Antibody variants against a mycobacterial PASTA domain-containing protein

The target is a PASTA domain-containing protein from Mycobacteriaceae, possibly a single domain of it.

Target sequence: MAPTRTVTAHPQAVIVMPELRGMYWTDAEPALRTLGWTGVLSKAPDLPNSPYRKNQIAAQIPAPGQVIAGDAVITLQFAN

Starting antibody Fv, with each chain numbered sequentially: VH: EVQLVQSGAEVKKPGSSVKVSCKASGGNFNKHKFSWVRQAPGQGLEWMGAIMPEFRFTNYAQKFQGRVTITADESTSTAYMELSSLRSEDTAVYYCARGREGSRYFDYWGQGTLVTVSS VL: NFMLTQPHSVSESPGKTVTISCTRSSGSITSGDVQWYQQRPGSAPTTVIYENSKRRSGVPDRFSGSIDSSSNSASLTISGLKTEDEADYYCQSLLDDGLPNVFGGGTKLTVL

This is the structural model for those sequences.
């Protein structure tokens, strides 16, 4: 039996958090799923008096550029 | 300067396919959403679908589901729309239109491509 | 899904004011931003109003957009009409779930 080679990357372990602010969920969710995200959305209370338009993502956790687990919980706040 | 330049006019027979191109310049191609909108002679604007190239994610209007394929080539900053099983009522000017990724309005439009379907 | 209904045509004299309506058939007009596009004959559309009332750069301030939730409609108002304003005008909005853009049927503006 040939020895197993060490793989250099976990095939689905991590994604890099995109910039979601200003997007609507109907575009943001497919974008996250395409990147391999399998986690759960946590919705924060809506943000009143926001510079974003109604139903745009106004805030996100984790921040853009952070490396996250593919099954991480993502928290979004939407403008009202 | 942002510019969307579309491929030239085409004459097609019923039952064939057409593929229209839309080359974008002057912006970040991957940070924009490209929609295809058509206009039959003397008629209004009709949205066909869109692509977000960064994610290779497409949405199609129900009317065109199964006949339209929208693609993008990031290396050439070009979006494409292919419409199959052409009929005479598909005769129209086909526009590409751009908006920022995630936004719902268009900031730039291509010049339009006339596709004529005739026997 | 919903429809956006516009009058087929409107006309008015130079120097006067015209209002083009865009009525949403179901759900609230406030559920999504409304845009307005101008299309001169033989030309591609151009954006004149976005996000209900914002003018695109280079659009004169005599163009304005508004929302009336009581009539479930949006309006494009053009004051001080000029002959170059003669064009087709389309409103556009979102589906309730943020899916594909919906266009109104278009309004032909004639400046007499």
């Amino acid at each position: 039996m040939a020895p197993t080679r060490t793989v250099t990357a976990h095939p689905q372990a991590v994604i890099v958090m995109p910039e979601l602010r200003g997007m609507y969920w109907t575009d943001a969710e497919p974008a996250l799923r395409t990147l391999g995200w399998t986690g759960v959305l946590s919705k924060a209370p809506d943000l009143p008096n926001s510079p974003y338009r109604k139903n745009q993502i106004a805030a996100q956790i984790p921040a853009p550029g952070q490396v996250i687990a593919g099954d991480a919980v993502i928290t979004l706040q939407f403008a009202n | 300067e942002v510019q969307l330049v579309q491929s030239g006019a085409e004459v097609k027979k019923p039952g064939s396919s057409v593929k229209v191109s839309c080359k974008a310049s002057g912006g970040n191609f991957n940070k924009h959403k490209f929609s295809w909108v058509r206009q039959a002679p003397g008629q209004g604007l009709e949205w066909m679908g869109a692509i977000m190239p960064e994610f290779r994610f497409t949405n199609y209007a129900q009317k065109f589901q199964g006949r339209v394929t929208i693609t993008a080539d990031e290396s050439t900053s070009t979006a494409y729309m292919e419409l199959s099983s052409l009929r005479s009522e598909d005769t129209a000017v086909y526009y590409c239109a751009r908006g920022r990724e995630g936004s719902r309005y268009f900031d730039y439009w291509g010049q339009g491509t006339l596709v004529t379907v005739s026997s | 899904n919903f429809m956006l209904t516009q009058p087929h045509s409107v006309s008015e004299s130079p120097g006067k004011t015209v209002t083009i309506s865009c009525t949403r058939s179901s759900g609230s007009i406030t559920s999504g931003d409304v845009q307005w596009y101008q299309q001169r004959p033989g030309s591609a559309p151009t954006t004149v109003i976005y996000e209900n009332s914002k003018r695109r750069s280079g659009v004169p301030d005599r163009f304005s957009g508004s929302i009336d939730s009581s009539s479930n409609s949006a309006s494009l108002t053009i004051s001080g009409l000029k002959t170059e304003d003669e064009a087709d005008y389309y409103c556009q909005s979102l589906l309730d779930d943020g899916l594909p853009n919906v266009f109104g049927g278009g309004t032909k503006l004639t400046v007499l």

All structures and outcomes are computed rather than measured, and each effect rests on how a structure prediction model scores the interface.

Round 1 makes the heavy-chain replacement E101L, and the variant ranks lower than the starting design. Heavy-chain Glu101, in CDR-H3, has no consistent contact with the target, yet with leucine there the model cannot place the antibody confidently. The contacts do not explain the drop, and the replacement is discarded.

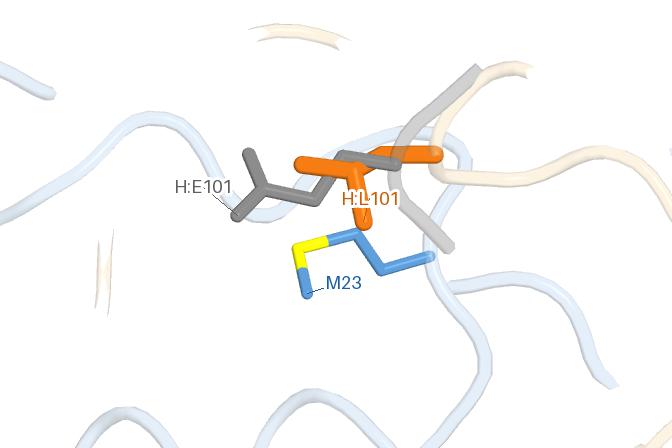
Heavy-chain E101L near target Met23, with the old side chain gray, the new one orange and the target blue. These views use one predicted model apiece and draw its polar contacts as dashes; the text follows the consensus of the predictions, so the two can differ.

Round 2 combines heavy-chain G102V with light-chain L94V and is computed to be unfavorable. Heavy-chain Gly102 in CDR-H3 grazes the target loop residues Gly22, Met23 and Tyr24, while light-chain Leu94 in CDR-L3 makes no regular contact. The variant's placement is uncertain, and neither replacement can be blamed separately. Both are dropped.

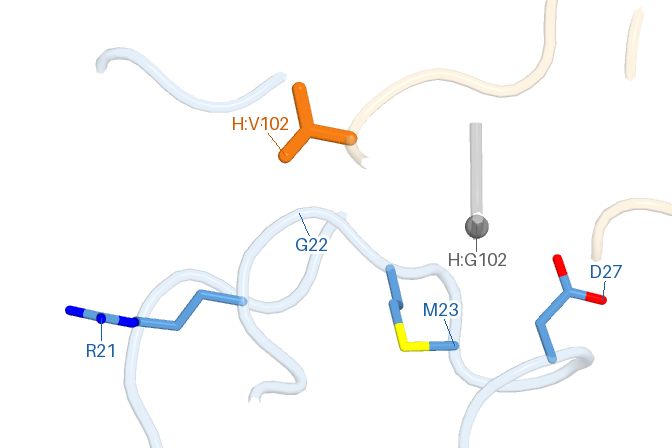
Heavy-chain G102V overlaid on the earlier pose, with target Arg21, Gly22, Met23 and Asp27.

In round 3, light-chain T30R ranks worse. Light-chain Thr30 sits in CDR-L1 without reliably reaching the target, and the arginine variant yields no dependable complex. Arginine adds length and positive charge, but no contact links either to the outcome. Threonine stays.

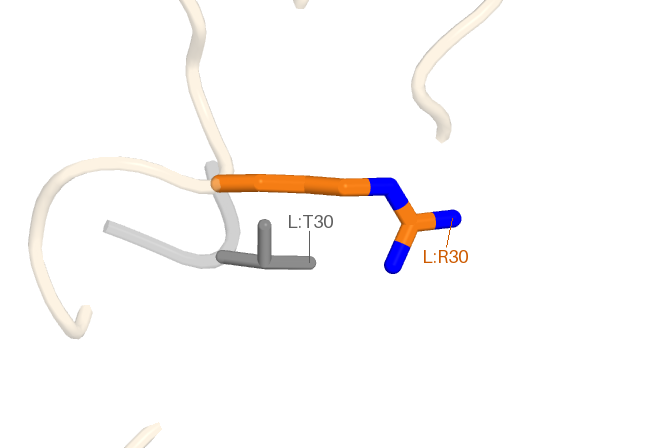
Light-chain T30R, with no target residue close enough to draw.

Round 4 pairs heavy-chain G102V with heavy-chain R104E, and the pair ranks lower. Both lie in CDR-H3, where Gly102 only brushes the target but Arg104 rests against target Tyr24, hydrogen-bonds to Thr26 and forms a salt bridge with Asp27. A glutamate could be repelled by that aspartate, although the variant is too uncertainly placed to show this and the valine may contribute. Neither is kept.

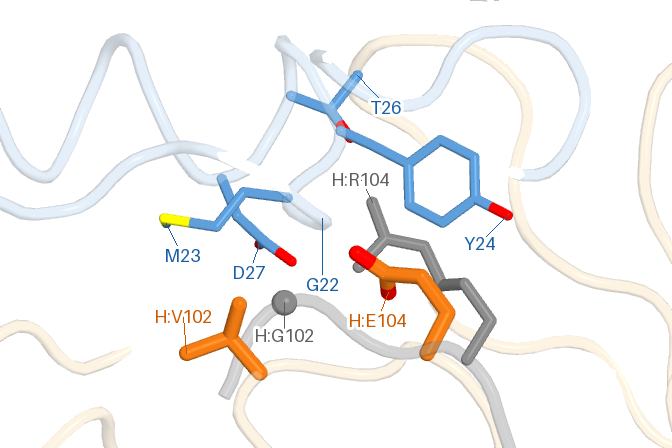
Heavy-chain R104E and G102V with target Gly22, Met23, Tyr24, Thr26 and Asp27.

Heavy-chain F57P, in round 5, is computed to be unfavorable. Heavy-chain Phe57 in CDR-H2 lies against Pro30 in a target helix, and with proline in its place the model settles on no clear arrangement. Proline removes the broad aromatic surface and restricts the backbone, and either change could account for the loss. Phenylalanine is retained.

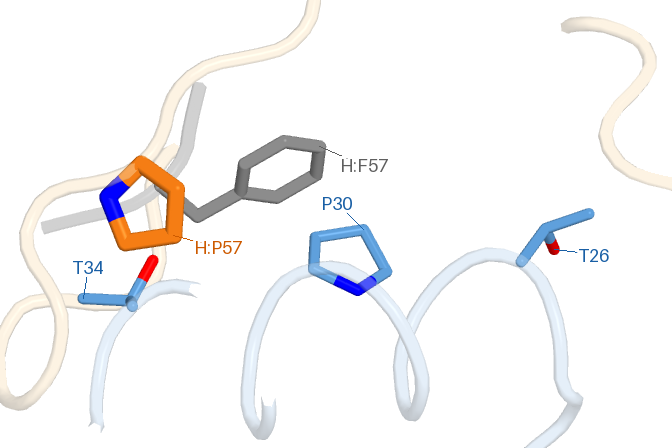
Heavy-chain F57P overlaid on the earlier pose, with target Thr26, Pro30 and Thr34.

Round 6 tries heavy-chain E101Y, which ranks about level with the starting design. Unlike the glutamate, heavy-chain Tyr101 packs against target Met23. Meanwhile, heavy-chain Arg104 loses its hydrogen bond to target Thr26 and its salt bridge with Asp27, so the gain and losses may cancel. The starting design is still the best design so far.

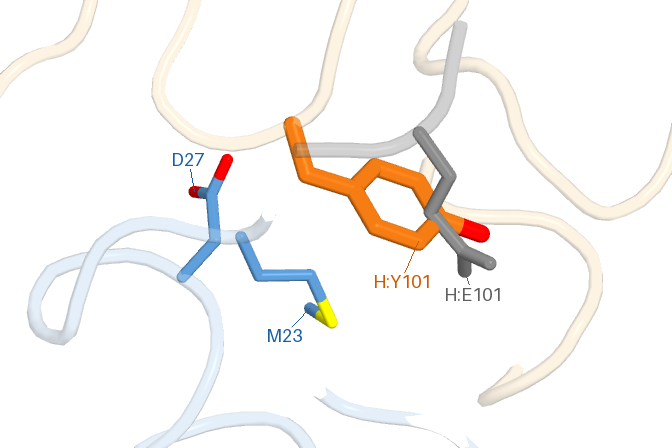
Heavy-chain E101Y with target Met23 and Asp27.

Round 7 introduces heavy-chain H32N and G102T together, and the variant ranks far higher. Heavy-chain position 32, in CDR-H1, has no lasting target contact as either histidine or asparagine. Heavy-chain Thr102 turns the glycine's glancing approach into packing against target Gly22 and Met23, with a backbone hydrogen bond to Gln56 on a target strand. Elsewhere, heavy-chain Phe57 now reaches target Thr34, and light-chain Glu51 gains a salt bridge with target Arg53.

The contacts suggest that threonine seats CDR-H3 more snugly, but a contribution from H32N cannot be excluded. Both replacements are carried forward in the new best design so far.

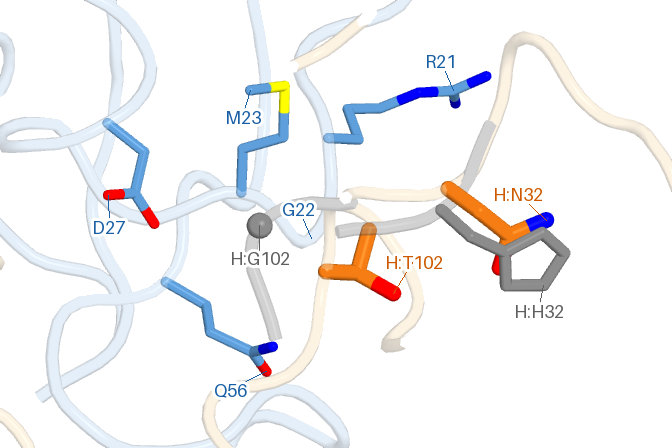
Heavy-chain G102T and H32N with target Arg21, Gly22, Met23, Asp27 and Gln56.

With heavy-chain F55P in round 8, the design ranks far worse than the best design so far. Heavy-chain Phe55 in CDR-H2 nestles among target Pro18 and Met23 from a loop and Ala31 and Leu35 from a helix. These nonpolar residues make a natural partner for a large hydrophobic ring. The proline variant cannot be placed reliably, plausibly because it leaves this patch uncovered or distorts CDR-H2, and it is set aside.

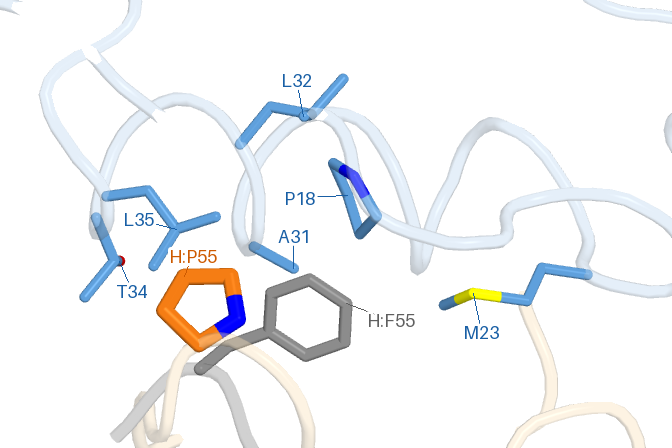
Heavy-chain F55P overlaid on the earlier pose, with target Pro18, Met23, Ala31, Leu32, Thr34 and Leu35.

Round 9 makes heavy-chain T102N, which is computed to be strongly unfavorable. Threonine's packing against target Gly22 and Met23 and its backbone hydrogen bond to Gln56 give way to an uncertain complex. Because heavy-chain Asn32 is still present, this round shows that position 102 matters in its own right. Asparagine's longer, more polar side chain may fit poorly here. Valine, which shares threonine's branched shape, appears only in lower-ranking pairs, so the hydroxyl may matter too, though those pairs cannot establish it. Threonine is kept.

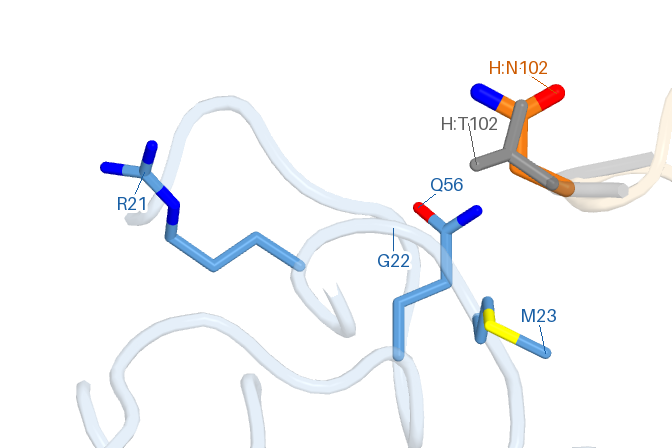
Heavy-chain T102N with target Arg21, Gly22, Met23 and Gln56.

In round 10, heavy-chain R56G ranks higher. This CDR-H2 position lies between the two contacting phenylalanines and only skims target Thr34, both before and after the replacement. The contacts offer no explanation, though glycine's backbone freedom might help the loop present the neighboring rings. R56G joins the best design so far.

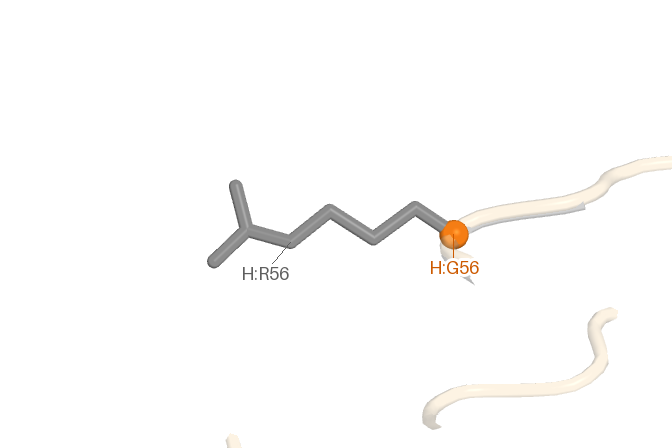
Heavy-chain R56G, with no target residue near enough to be shown.

Round 11 applies heavy-chain E101L to this updated design, and the ranking is essentially unchanged. Glutamate and leucine each make only slight contact with target Met23 and Asp27. Heavy-chain Met52 gains packing against target Ala31, while heavy-chain Thr102 loses its packing against target Met23. The replacement is not adopted, but the contrast with round 1 shows that an outcome can depend on the surrounding sequence.

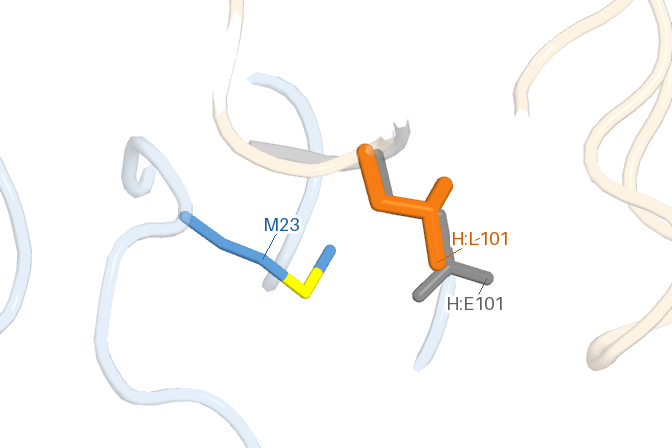
Heavy-chain E101L beside target Met23.

Round 12 combines heavy-chain E101L with light-chain D96G and ranks about the same as the best design so far. The heavy-chain contacts shift just as in round 11. Light-chain position 96, in CDR-L3, brushes target Thr26 whether it is aspartate or glycine, which suggests that its side chain contributes little. Neither replacement goes forward.

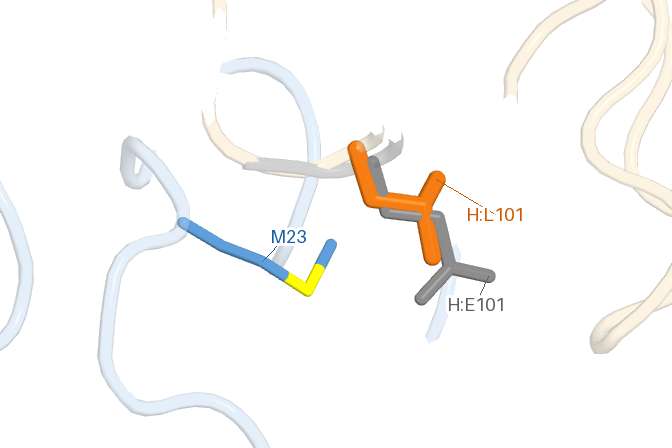
Heavy-chain E101L from the paired variant, with target Met23.

Heavy-chain F55R and light-chain E51Y come together in round 13, and the variant ranks far lower. The first puts a charge where the ring covers nonpolar target Pro18, Met23, Ala31 and Leu35. The second removes the CDR-L2 glutamate that lies against target Arg53 and forms a salt bridge with it. No trustworthy arrangement emerges, and either chemical mismatch could be responsible. Both replacements are rejected.

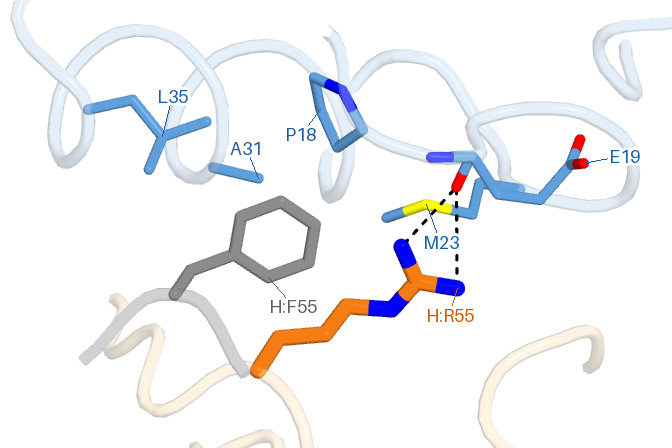
Heavy-chain F55R with target Pro18, Glu19, Met23, Ala31 and Leu35.

Round 14 makes light-chain P100T, which is computed to be favorable. Neither proline nor threonine at this CDR-L3 position holds a contact with the target, but the adjacent light-chain Leu99 now packs against target Asp27. The benefit is therefore probably indirect, with the loss of proline's rigid ring perhaps letting the leucine settle onto the target. P100T becomes part of the best design so far.

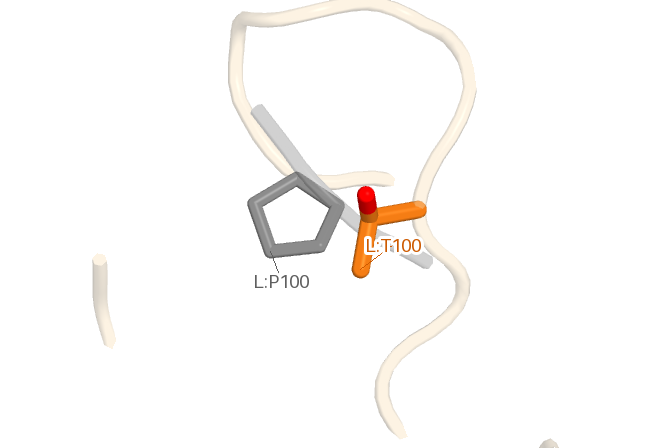
Light-chain P100T, with no target residue close enough to appear.

Heavy-chain F57Y, in round 15, leaves the ranking about where it is. Tyrosine lies against target Pro30 and Thr34 just as phenylalanine does. Taken with the proline result in round 5, this suggests that an aromatic ring suits the site and that the added hydroxyl makes little difference. The design keeps phenylalanine.

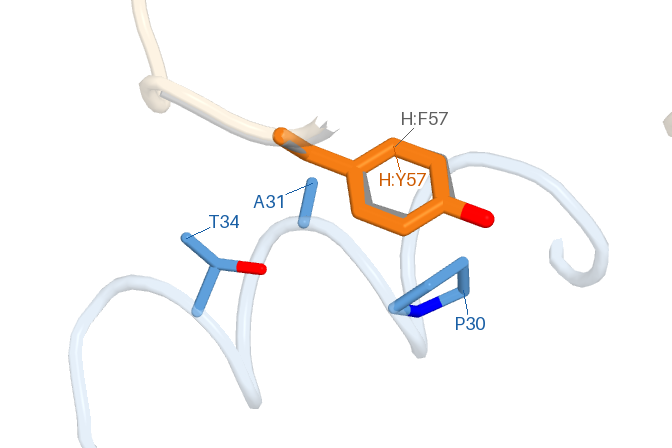
Heavy-chain F57Y with target Pro30, Ala31 and Thr34.

Round 16 tests heavy-chain R104Y, and it ranks far worse. In the best design so far, heavy-chain Arg104 leans on target Tyr24 and hydrogen-bonds to Thr26, though it no longer shows the starting salt bridge with Asp27. The model finds no convincing placement for the tyrosine variant. A wide, rigid ring may not fit where a flexible chain does, and the replacement is dropped.

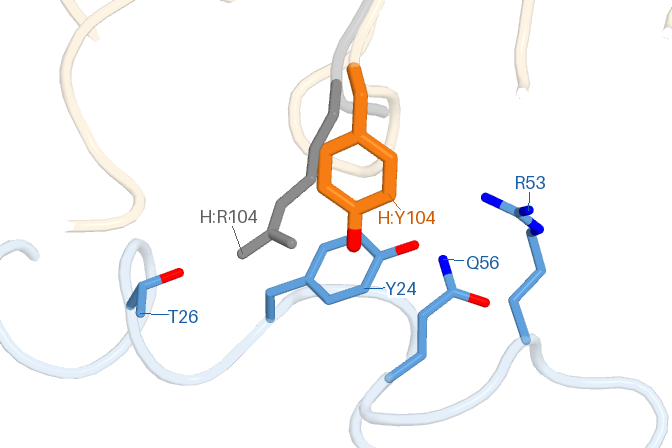
Heavy-chain R104Y overlaid on the earlier pose, with target Tyr24, Thr26, Arg53 and Gln56.

In round 17, heavy-chain R104L is computed to be roughly neutral. Leucine preserves the packing against target Tyr24 without the hydrogen bond to Thr26, and heavy-chain Thr102 loses its packing against target Met23. Positive charge and that hydrogen bond thus seem dispensable in this background, which points to shape as tyrosine's likely problem. Arginine remains in place.

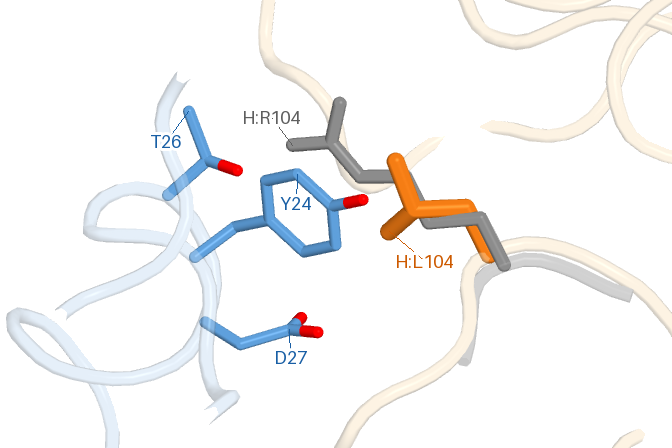
Heavy-chain R104L with target Tyr24, Thr26 and Asp27.

The best design overall is the one from round 14, carrying heavy-chain H32N, R56G and G102T and light-chain P100T. It ranks far higher than the starting design, and its interface is predicted with confidence.

Its sequence is: VH: EVQLVQSGAEVKKPGSSVKVSCKASGGNFNKNKFSWVRQAPGQGLEWMGAIMPEFGFTNYAQKFQGRVTITADESTSTAYMELSSLRSEDTAVYYCARGRETSRYFDYWGQGTLVTVSS VL: NFMLTQPHSVSESPGKTVTISCTRSSGSITSGDVQWYQQRPGSAPTTVIYENSKRRSGVPDRFSGSIDSSSNSASLTISGLKTEDEADYYCQSLLDDGLTNVFGGGTKLTVL

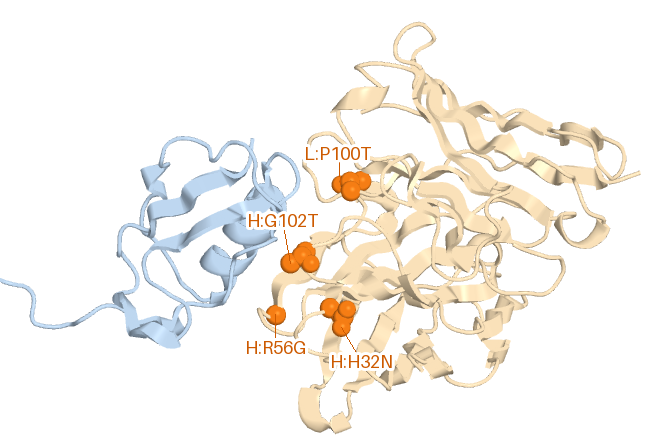
The whole final complex, with the target pale blue, the antibody pale orange and the side chains that differ from the start as orange spheres.

Against this target, the predictions favor an interface carried mainly by CDR-H2 and CDR-H3. In CDR-H2, they favor heavy-chain Phe55 over the nonpolar patch of target Pro18, Met23, Ala31 and Leu35, and either phenylalanine or tyrosine at heavy-chain position 57 against target Pro30 and Thr34. In CDR-H3, they favor the compact heavy-chain Thr102 beside target Gly22, Met23 and Gln56. Heavy-chain position 104 appears to need an aliphatic stretch against target Tyr24, which arginine and leucine both supply.

Around this core, the modelled complex pairs heavy-chain Lys33 with target Asp27, which also contacts heavy-chain Met52 and light-chain Leu99. Light-chain Asp33 and Glu51 form salt bridges with target Arg53, despite the like charge of light-chain Lys54 nearby. None of these positions is varied alone, so their individual importance is unknown. The predictions also favor heavy-chain Gly56 and light-chain Thr100, which make little or no contact and may act through their neighbors.

On the heavy chain, the predictions disfavor proline at 55 or 57, asparagine at 102 and tyrosine at 104. With less certainty, because the evidence comes from paired replacements, they also argue against heavy-chain Arg55, Val102 and Glu104, and against giving up light-chain Glu51 opposite target Arg53.